The target was a heavy-metal transporter from Bacilli, with this sequence: MMKYLQIVVIDGMNCSRCASKVRNALEAEPTVSVKIVDLARGTVTFDADSKLTLTFLNQLLKNTKYTVTRDISI

The starting binder was a nanobody, numbered here sequentially along its chain: EVQLVESGGGLVKPGGSLRLSCAASGFTVSRHVMAWFRQAPGKEREFVSAIATDDWPPYVDSVKGRFTISRDNAKNSLYLQMNSLRAEDTAVYYCAANIYDESTGEGGMYWGQGTLVTVSS

Predicted complex (target, then binder):
């Protein structure tokens, strides 16, 4: 299955432990593999088995303070 | 047919520089996320950097300040400028393109064959 790479902007990543929390929340979807969380830029790079919508990503984050606001890989 | 052909790898001493190139055909580089990955012997393929339509590329921490990803739209090519090279940068470097057709739902990451970078005294 071909992987799809996405780079998304995430609001709320303002702490030293945010990278692991965001990674864990997104990787609750088994096909998601987070490649980097860039705290300085507020972005996350990940791949998955398909392109994931902002709605779906925000559902993964629904019980967190983090919100995906933009997919900059388009 | 999508093709990605990496070049510019070779043997270099620590502290040296190399510029990797990735010539793309079958699609337009400027319209897609392009990325560099690397794979060291016995390790999994690791993300290095990506460039999207925005000008703010992310870098893995181990290469920040030393590597610069860029593209040349006129040559339909992706580059990785690697400075201050270290032994741990030794790897096969792969160019990748994220090509997705929203109308068909088909596509994903396409890979080049890789170019070997060896950093050794």

All structures and outcomes below were computed from models of the binding interface, and none was measured.

The first mutant carried W56→F, in CDR2 of the binder, where the tryptophan lay against R41 of the target. Predicted binding by this mutant resembled that of the parent sequence, meaning the best design so far, and the parent was kept. The phenylalanine still rested on R41, although a salt bridge between binder D54 and target R70 disappeared. An aromatic face can stack against an arginine side chain, and in this setting either ring seemed adequate.

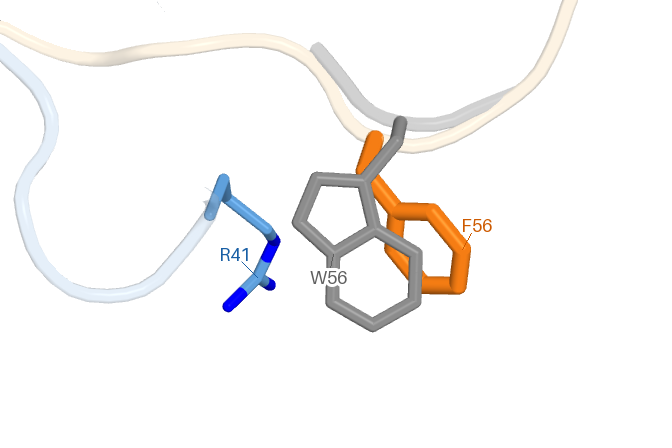
W56→F beside target R41, with the old side chain in gray, the new one in orange and the target in blue. In every panel, a dashed line is a polar contact in that particular model; the description keeps to bonds found in a majority of the models.

G108→N gave a side chain to a CDR3 glycine that only grazed target M2, K3 and Y4. In this mutant, the modelled interaction with the target was weakened. The asparagine engaged those residues no more closely than the glycine had. Binder F47 and P58 gained contacts with target L5 and I7, respectively, but binder D54, M109 and Y110 lost theirs with target R70, D47 and M2. Glycine permits backbone shapes that other residues resist, so replacing it may have shifted the loop.

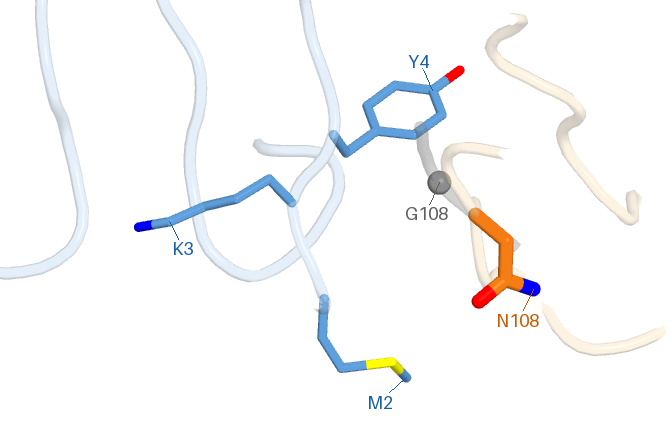
G108→N, shown with target M2, K3 and Y4.

The next mutant was W56→F + E106→R. Binder W56 lay against target R41, while E106, in CDR3, had no lasting contact with the target. The double mutant was predicted to bind more avidly than the parent sequence, and it became the new parent. F56 kept the contact with R41, R106 found no stable partner, and the salt bridge from binder D54 to target R70 was again absent. Because W56→F alone had been neutral, the gain pointed to E106→R, at least alongside F56. Direct contacts did not explain it, though reversing a charge can act electrostatically over a distance.

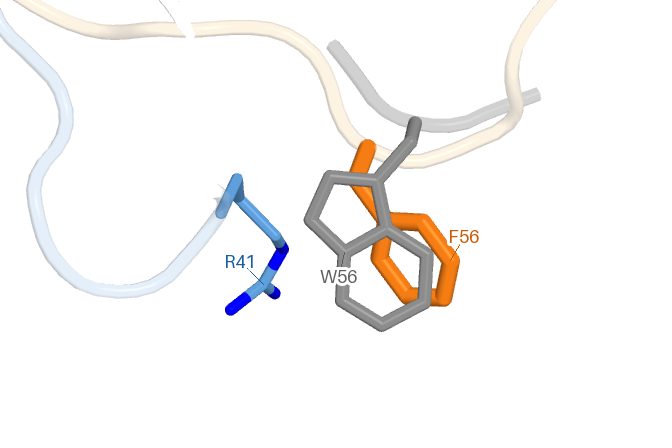
The W56→F mutation of the double mutant, with target R41.

V33→L lengthened a CDR1 side chain that touched target S73. In silico, the mutation raised affinity for the target greatly, and it was carried forward. The leucine retained S73 and also reached target L5, Q6 and I7. Its extra carbon apparently let it span the distance to this strand, where the nonpolar side chains of L5 and I7 suited an aliphatic partner. Burying such surfaces together shields them from water, a common source of binding energy.

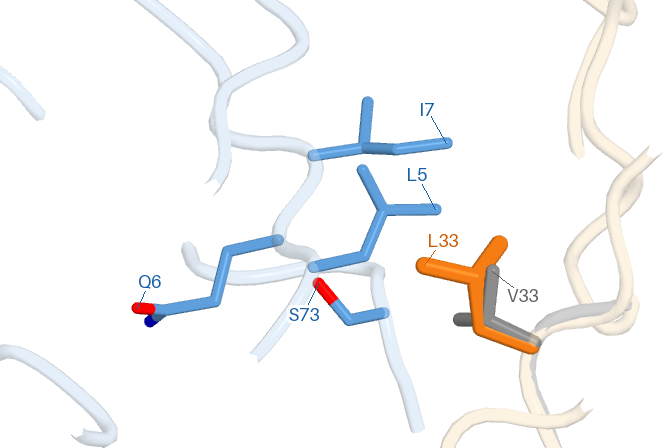
V33→L among target L5, Q6, I7 and S73.

N98→G removed a CDR3 side chain that sat against target Y4 and L5 and formed a hydrogen bond with the backbone of L5. Predicted binding by this mutant trailed far behind that of the parent sequence. The glycine made no persistent contact, and binder M109 parted from target D47. A new hydrogen bond from the backbone of binder G107 to target Y4 evidently could not make up for the packing and bonding that the asparagine had supplied.

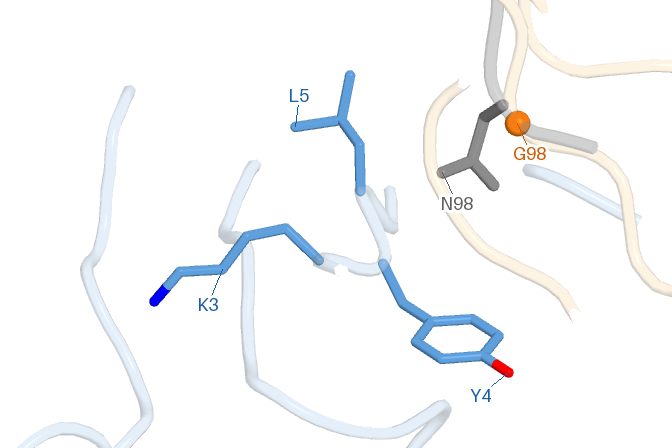
N98→G, shown with target K3, Y4 and L5.

G108→N was then tried on the updated parent, in which the glycine still only brushed target M2, K3 and Y4. The computed interaction was greatly weakened. This time the asparagine settled against M2, but binder E102 lost its salt bridge to target K51, and binder M109 came away from target L5 and D47. The local gain seemed to come at the expense of the fit along the rest of CDR3.

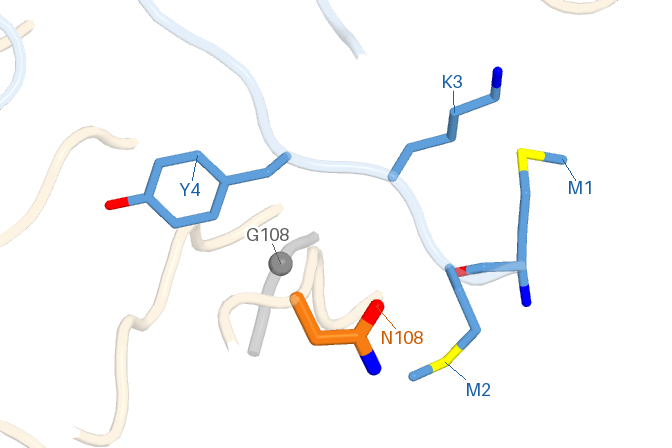
G108→N near target M1, M2, K3 and Y4.

Y110→L replaced a CDR3 tyrosine that leaned on target M2. This mutant was expected to bind less avidly than the parent sequence. The leucine held no regular contact with the target, and binder M109 no longer met target D47. Methionine often packs well against aromatic rings, and the shorter, branched leucine probably could not offer the same reach or flat surface.

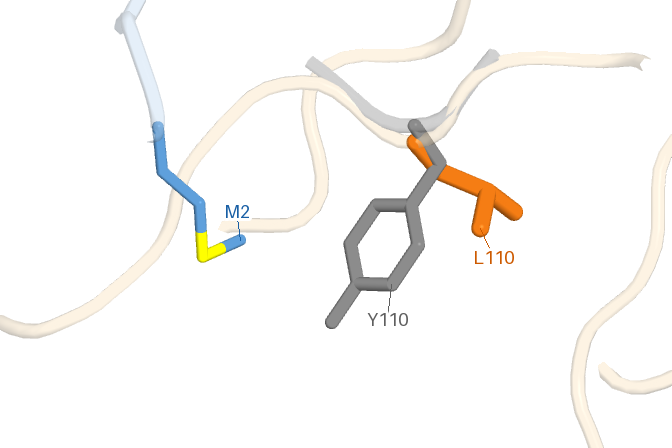
Y110→L, shown with target M2.

Y100→W enlarged an aromatic residue of CDR3 that rested on target Y4 and K51. In silico, the mutation left affinity about the same, and the parent kept its tyrosine. The tryptophan touched the same residues. Either ring could apparently cover the target tyrosine and the hydrocarbon stretch of the lysine, and the additional area found nothing new to bury.

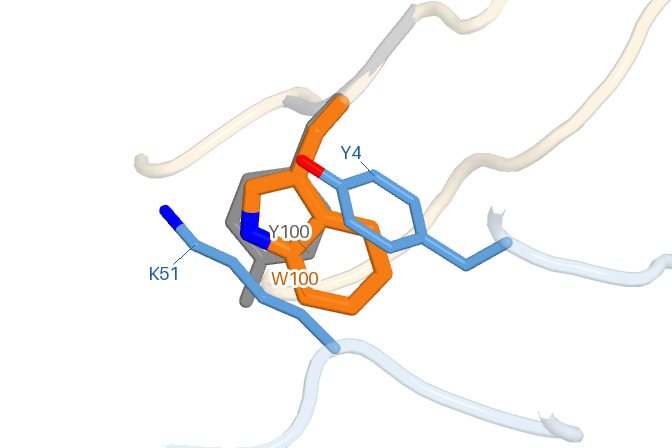
Y100→W beside target Y4 and K51.

A35→V added bulk to a CDR1 alanine that lay just within reach of target L5. Modelled binding by this mutant fell far short of that by the parent sequence. The valine packed against L5, as did binder F47, and binder D54 regained its salt bridge with target R70 and its contact with target I72. Only the contact between binder M109 and target D47 was lost, so the contacts did not account for so large a drop. One possibility was that the branched side chain crowded its neighbours.

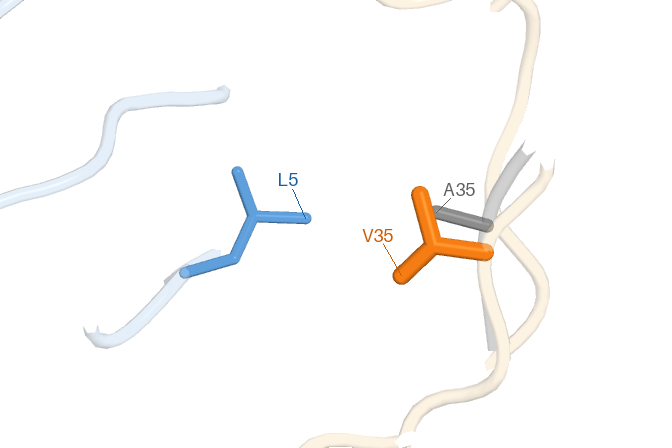
A35→V, shown with target L5.

G108→Y put a large ring on the CDR3 glycine that skimmed target M2, K3 and Y4. In this mutant, the predicted interaction was weakened. The tyrosine lay against M2, while binder F47 reached target L5 and binder M109 reached target Y4. However, the salt bridge from binder E102 to target K51 broke, and M109 left target D47. Tyrosine cost less than the smaller asparagine had on the same parent, which suggested that the loop's preference for glycine was more than a matter of size.

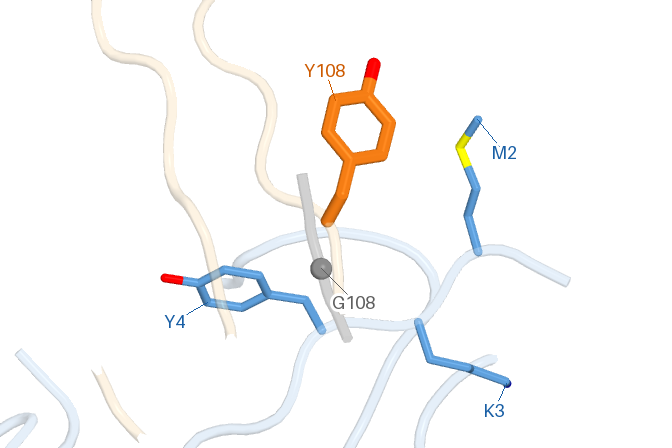
G108→Y near target M2, K3 and Y4.

N98→L exchanged the asparagine that touched target Y4 and L5, and bonded to the L5 backbone, for a nonpolar residue of similar size. The mutant was predicted to bind much less avidly than the parent sequence. The leucine kept only Y4. Binder F47 picked up target L5, and binder M109 lost target D47. A leucine side chain cannot form hydrogen bonds, so it may have left a polar group of the target backbone without a partner.

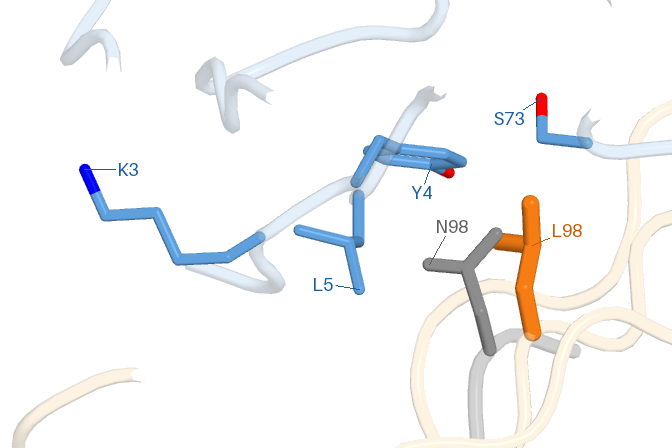
N98→L with target K3, Y4, L5 and S73.

G107→F altered another CDR3 glycine, which made only glancing contact with target M2 and Y4. In silico, the mutation lowered affinity sharply. Despite its size, the phenylalanine did no more than graze Y4. Binder F37 gained a contact with target L5, while binder M109 separated from target D47. The loop had presumably given up the freedom of a glycine without burying the new ring against the target in return.

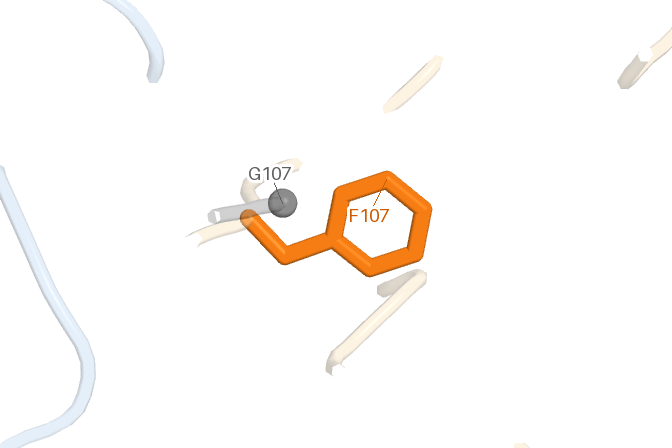
G107→F, with no target residue near enough to be drawn.

N98→S placed a shorter polar side chain where the asparagine met target Y4 and L5 and bonded to the L5 backbone. Computed binding by this mutant trailed that of the parent sequence. The serine preserved both the hydrogen bond and the packing with L5, but lost Y4. Binder F37 met target L5, binder M109 traded target D47 for Y4, and the salt bridge between binder E102 and target K51 vanished. Serine was less damaging than glycine or leucine, which suggested that the hydrogen bond supplied much of this position's value and that asparagine added the length to reach Y4 as well.

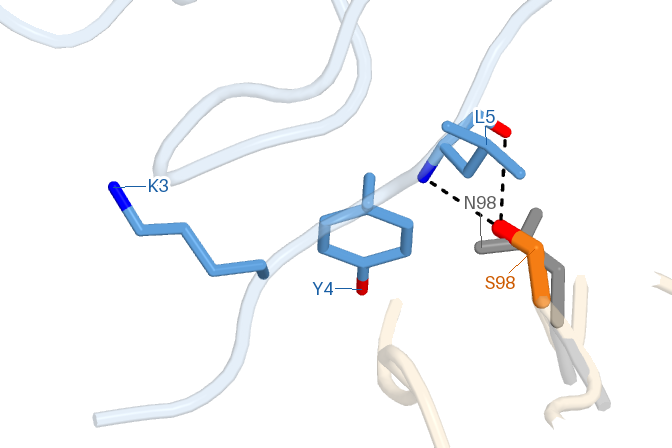
N98→S beside target K3, Y4 and L5.

Y59→R introduced a positive charge at a CDR2 tyrosine that scarcely met target I36. The modelled interaction was severely weakened. The mutant could not be placed reliably on the target, so there were no new contacts to interpret. The tyrosine may have supported the binder's own structure, but the cause remained uncertain.

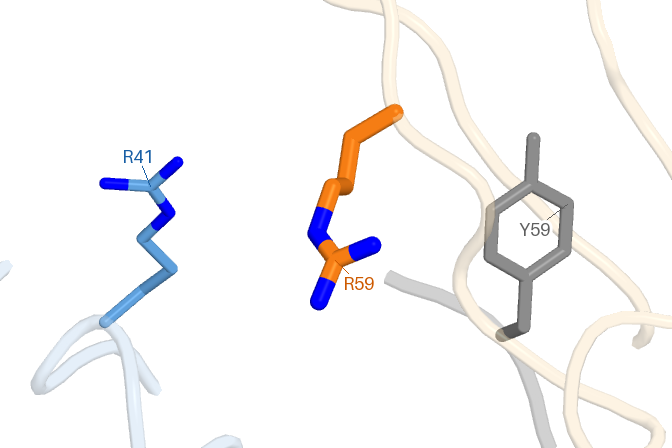
Y59→R, with the mutant superimposed on the parent's pose and target R41 drawn.

P57→T replaced a CDR2 proline that had no consistent contact with the target. This mutant was expected to bind more avidly than the parent sequence, and it took over as the parent. The backbone of T57 formed a hydrogen bond with target R41. In addition, binder T53 bonded to the backbone of target I74, binder F56 reached target I7, and binder F47 met target L5. Proline restricts the backbone and lacks an amide hydrogen, so its removal plausibly let CDR2 settle more closely onto the target. Whether threonine in particular was needed was not tested.

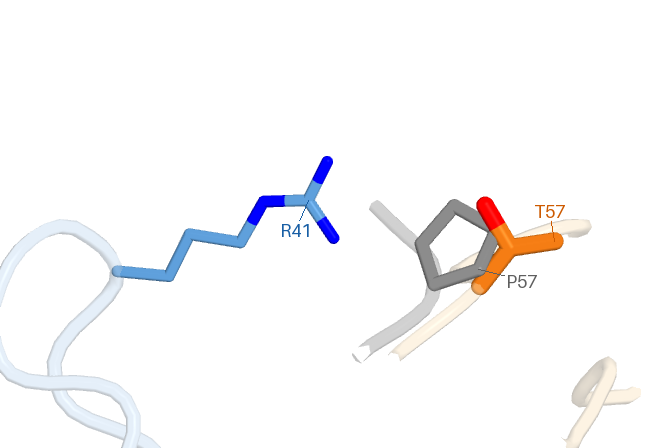
P57→T, shown with target R41.

A52→L + Y100→F changed two loops together. Binder A52, in CDR2, lightly touched target I7 and I72, while Y100, in CDR3, lay on target Y4 and K51. In silico, the pair lowered affinity greatly. L52 pressed against target I7, I72 and S73, but F100 held no stable contact. The hydrogen bonds from binder T53 and T57 to the target were lost, as was the contact of binder F56 with target T43. The leucine may have wedged CDR2 out of place, or the tyrosine hydroxyl may have mattered. Neither mutation was tried alone, so their effects could not be separated.

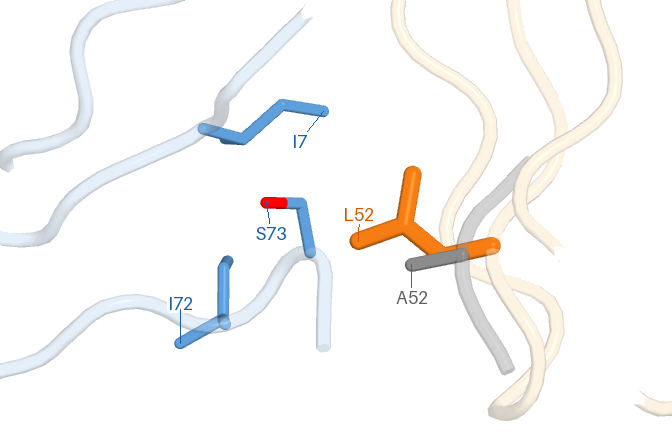
The A52→L mutation of the double mutant, with target I7, I72 and S73.

F56→I substituted a branched aliphatic side chain for the ring that by now sat among target I7, R41, T43 and I72. Predicted binding by this mutant fell below that of the parent sequence. The isoleucine retained only I72, and the hydrogen bond between the backbone of binder T57 and target R41 disappeared. Hydrophobicity alone seemed insufficient here. A flat ring probably covered the site better and may have helped to position R41.

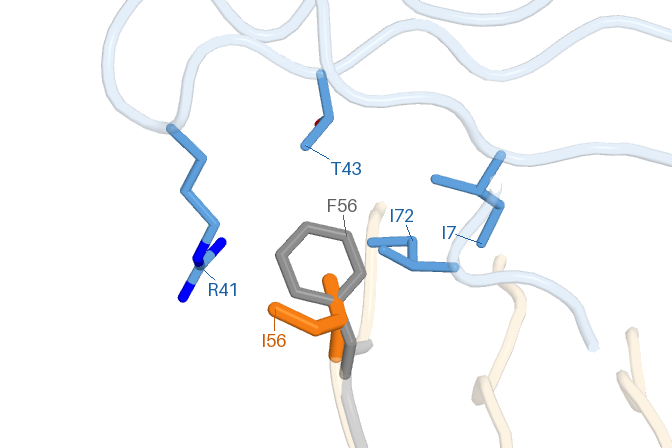
F56→I among target I7, R41, T43 and I72.

F56→W restored the original residue in place of the phenylalanine that contacted target I7, R41, T43 and I72. In this mutant, the computed interaction was greatly weakened. The tryptophan kept R41, T43 and I72 but missed I7. The two rings had been about equivalent in the starting design, where each lay only on R41. The intervening mutations had probably produced a closer fit that suited the smaller ring, an example of how a substitution's effect can depend on its background.

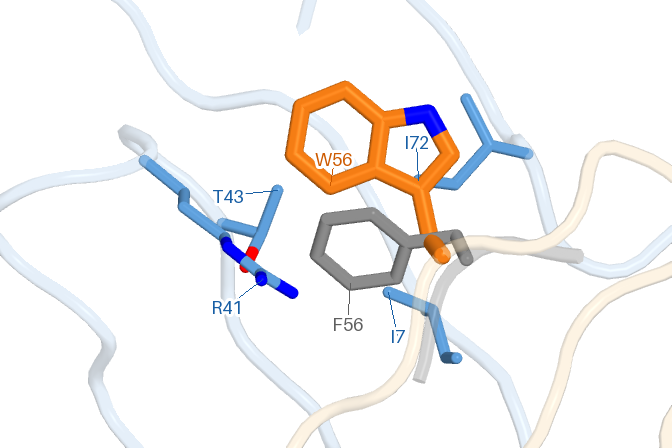
F56→W, shown with target I7, R41, T43 and I72.

L33→H put a polar ring where the CDR1 leucine lay against target L5, I7 and S73. The mutant was predicted to bind far less avidly than the parent sequence. No dependable arrangement of the complex emerged, so any explanation was tentative. Histidine is more polar than leucine or valine, and it probably made a poor partner for the nonpolar side chains of L5 and I7.

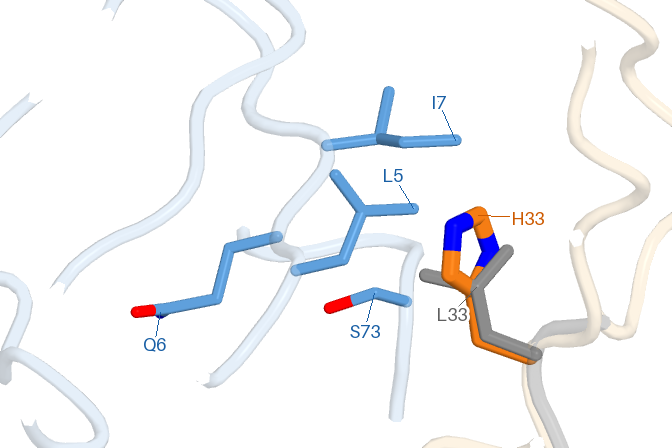
L33→H with target L5, Q6, I7 and S73.

The best design overall carried V33→L + W56→F + P57→T + E106→R. It was predicted to bind far better than the starting nanobody, and its interface was modelled with confidence.

Its sequence was: EVQLVESGGGLVKPGGSLRLSCAASGFTVSRHLMAWFRQAPGKEREFVSAIATDDFTPYVDSVKGRFTISRDNAKNSLYLQMNSLRAEDTAVYYCAANIYDESTGRGGMYWGQGTLVTVSS

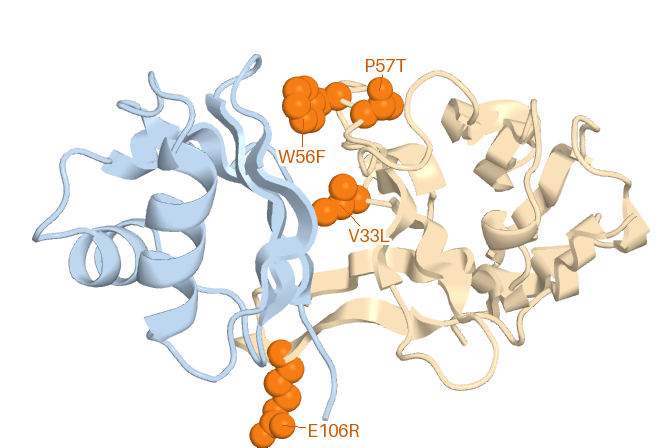
The whole final complex, with the target in pale blue, the binder in pale orange and the side chains that differ from the start as orange spheres.

Taken together, the predictions favored a binder that covered target L5 and I7 with nonpolar side chains of well-matched size. Leucine at binder position 33 reached both and gave the largest single improvement. Binder F47 lay across target L5, K35, I36 and T45, supported by binder P58 on target I7 and binder V60 on target I36. In CDR2, the models preferred phenylalanine at 56, against target I7, R41, T43 and I72. They also preferred threonine over proline at 57, which came with hydrogen bonds from binder T57 to target R41 and from binder T53 to target I74.

In CDR3, the predictions favored asparagine at 98 to bond with the backbone of target L5, tyrosine or tryptophan at 100 against target Y4 and K51, and tyrosine at 110 against target M2. Binder M109 paired its backbone with that of target K3 and packed on target L5 and D47, and many weaker mutants lost that D47 contact. Arginine was preferred to glutamate at 106, although it had no steady partner on the target.

The changes to avoid, according to the models, were replacing binder glycines 107 and 108, enlarging A35 to valine, placing histidine at 33 or arginine at 59, and exchanging F56 for isoleucine or tryptophan once CDR2 fitted closely. A52→L + Y100→F was also disfavored as a pair. Several of these mutations made new contacts and still lowered predicted affinity, so the predictions favored added packing only where the existing fit of the loops was preserved.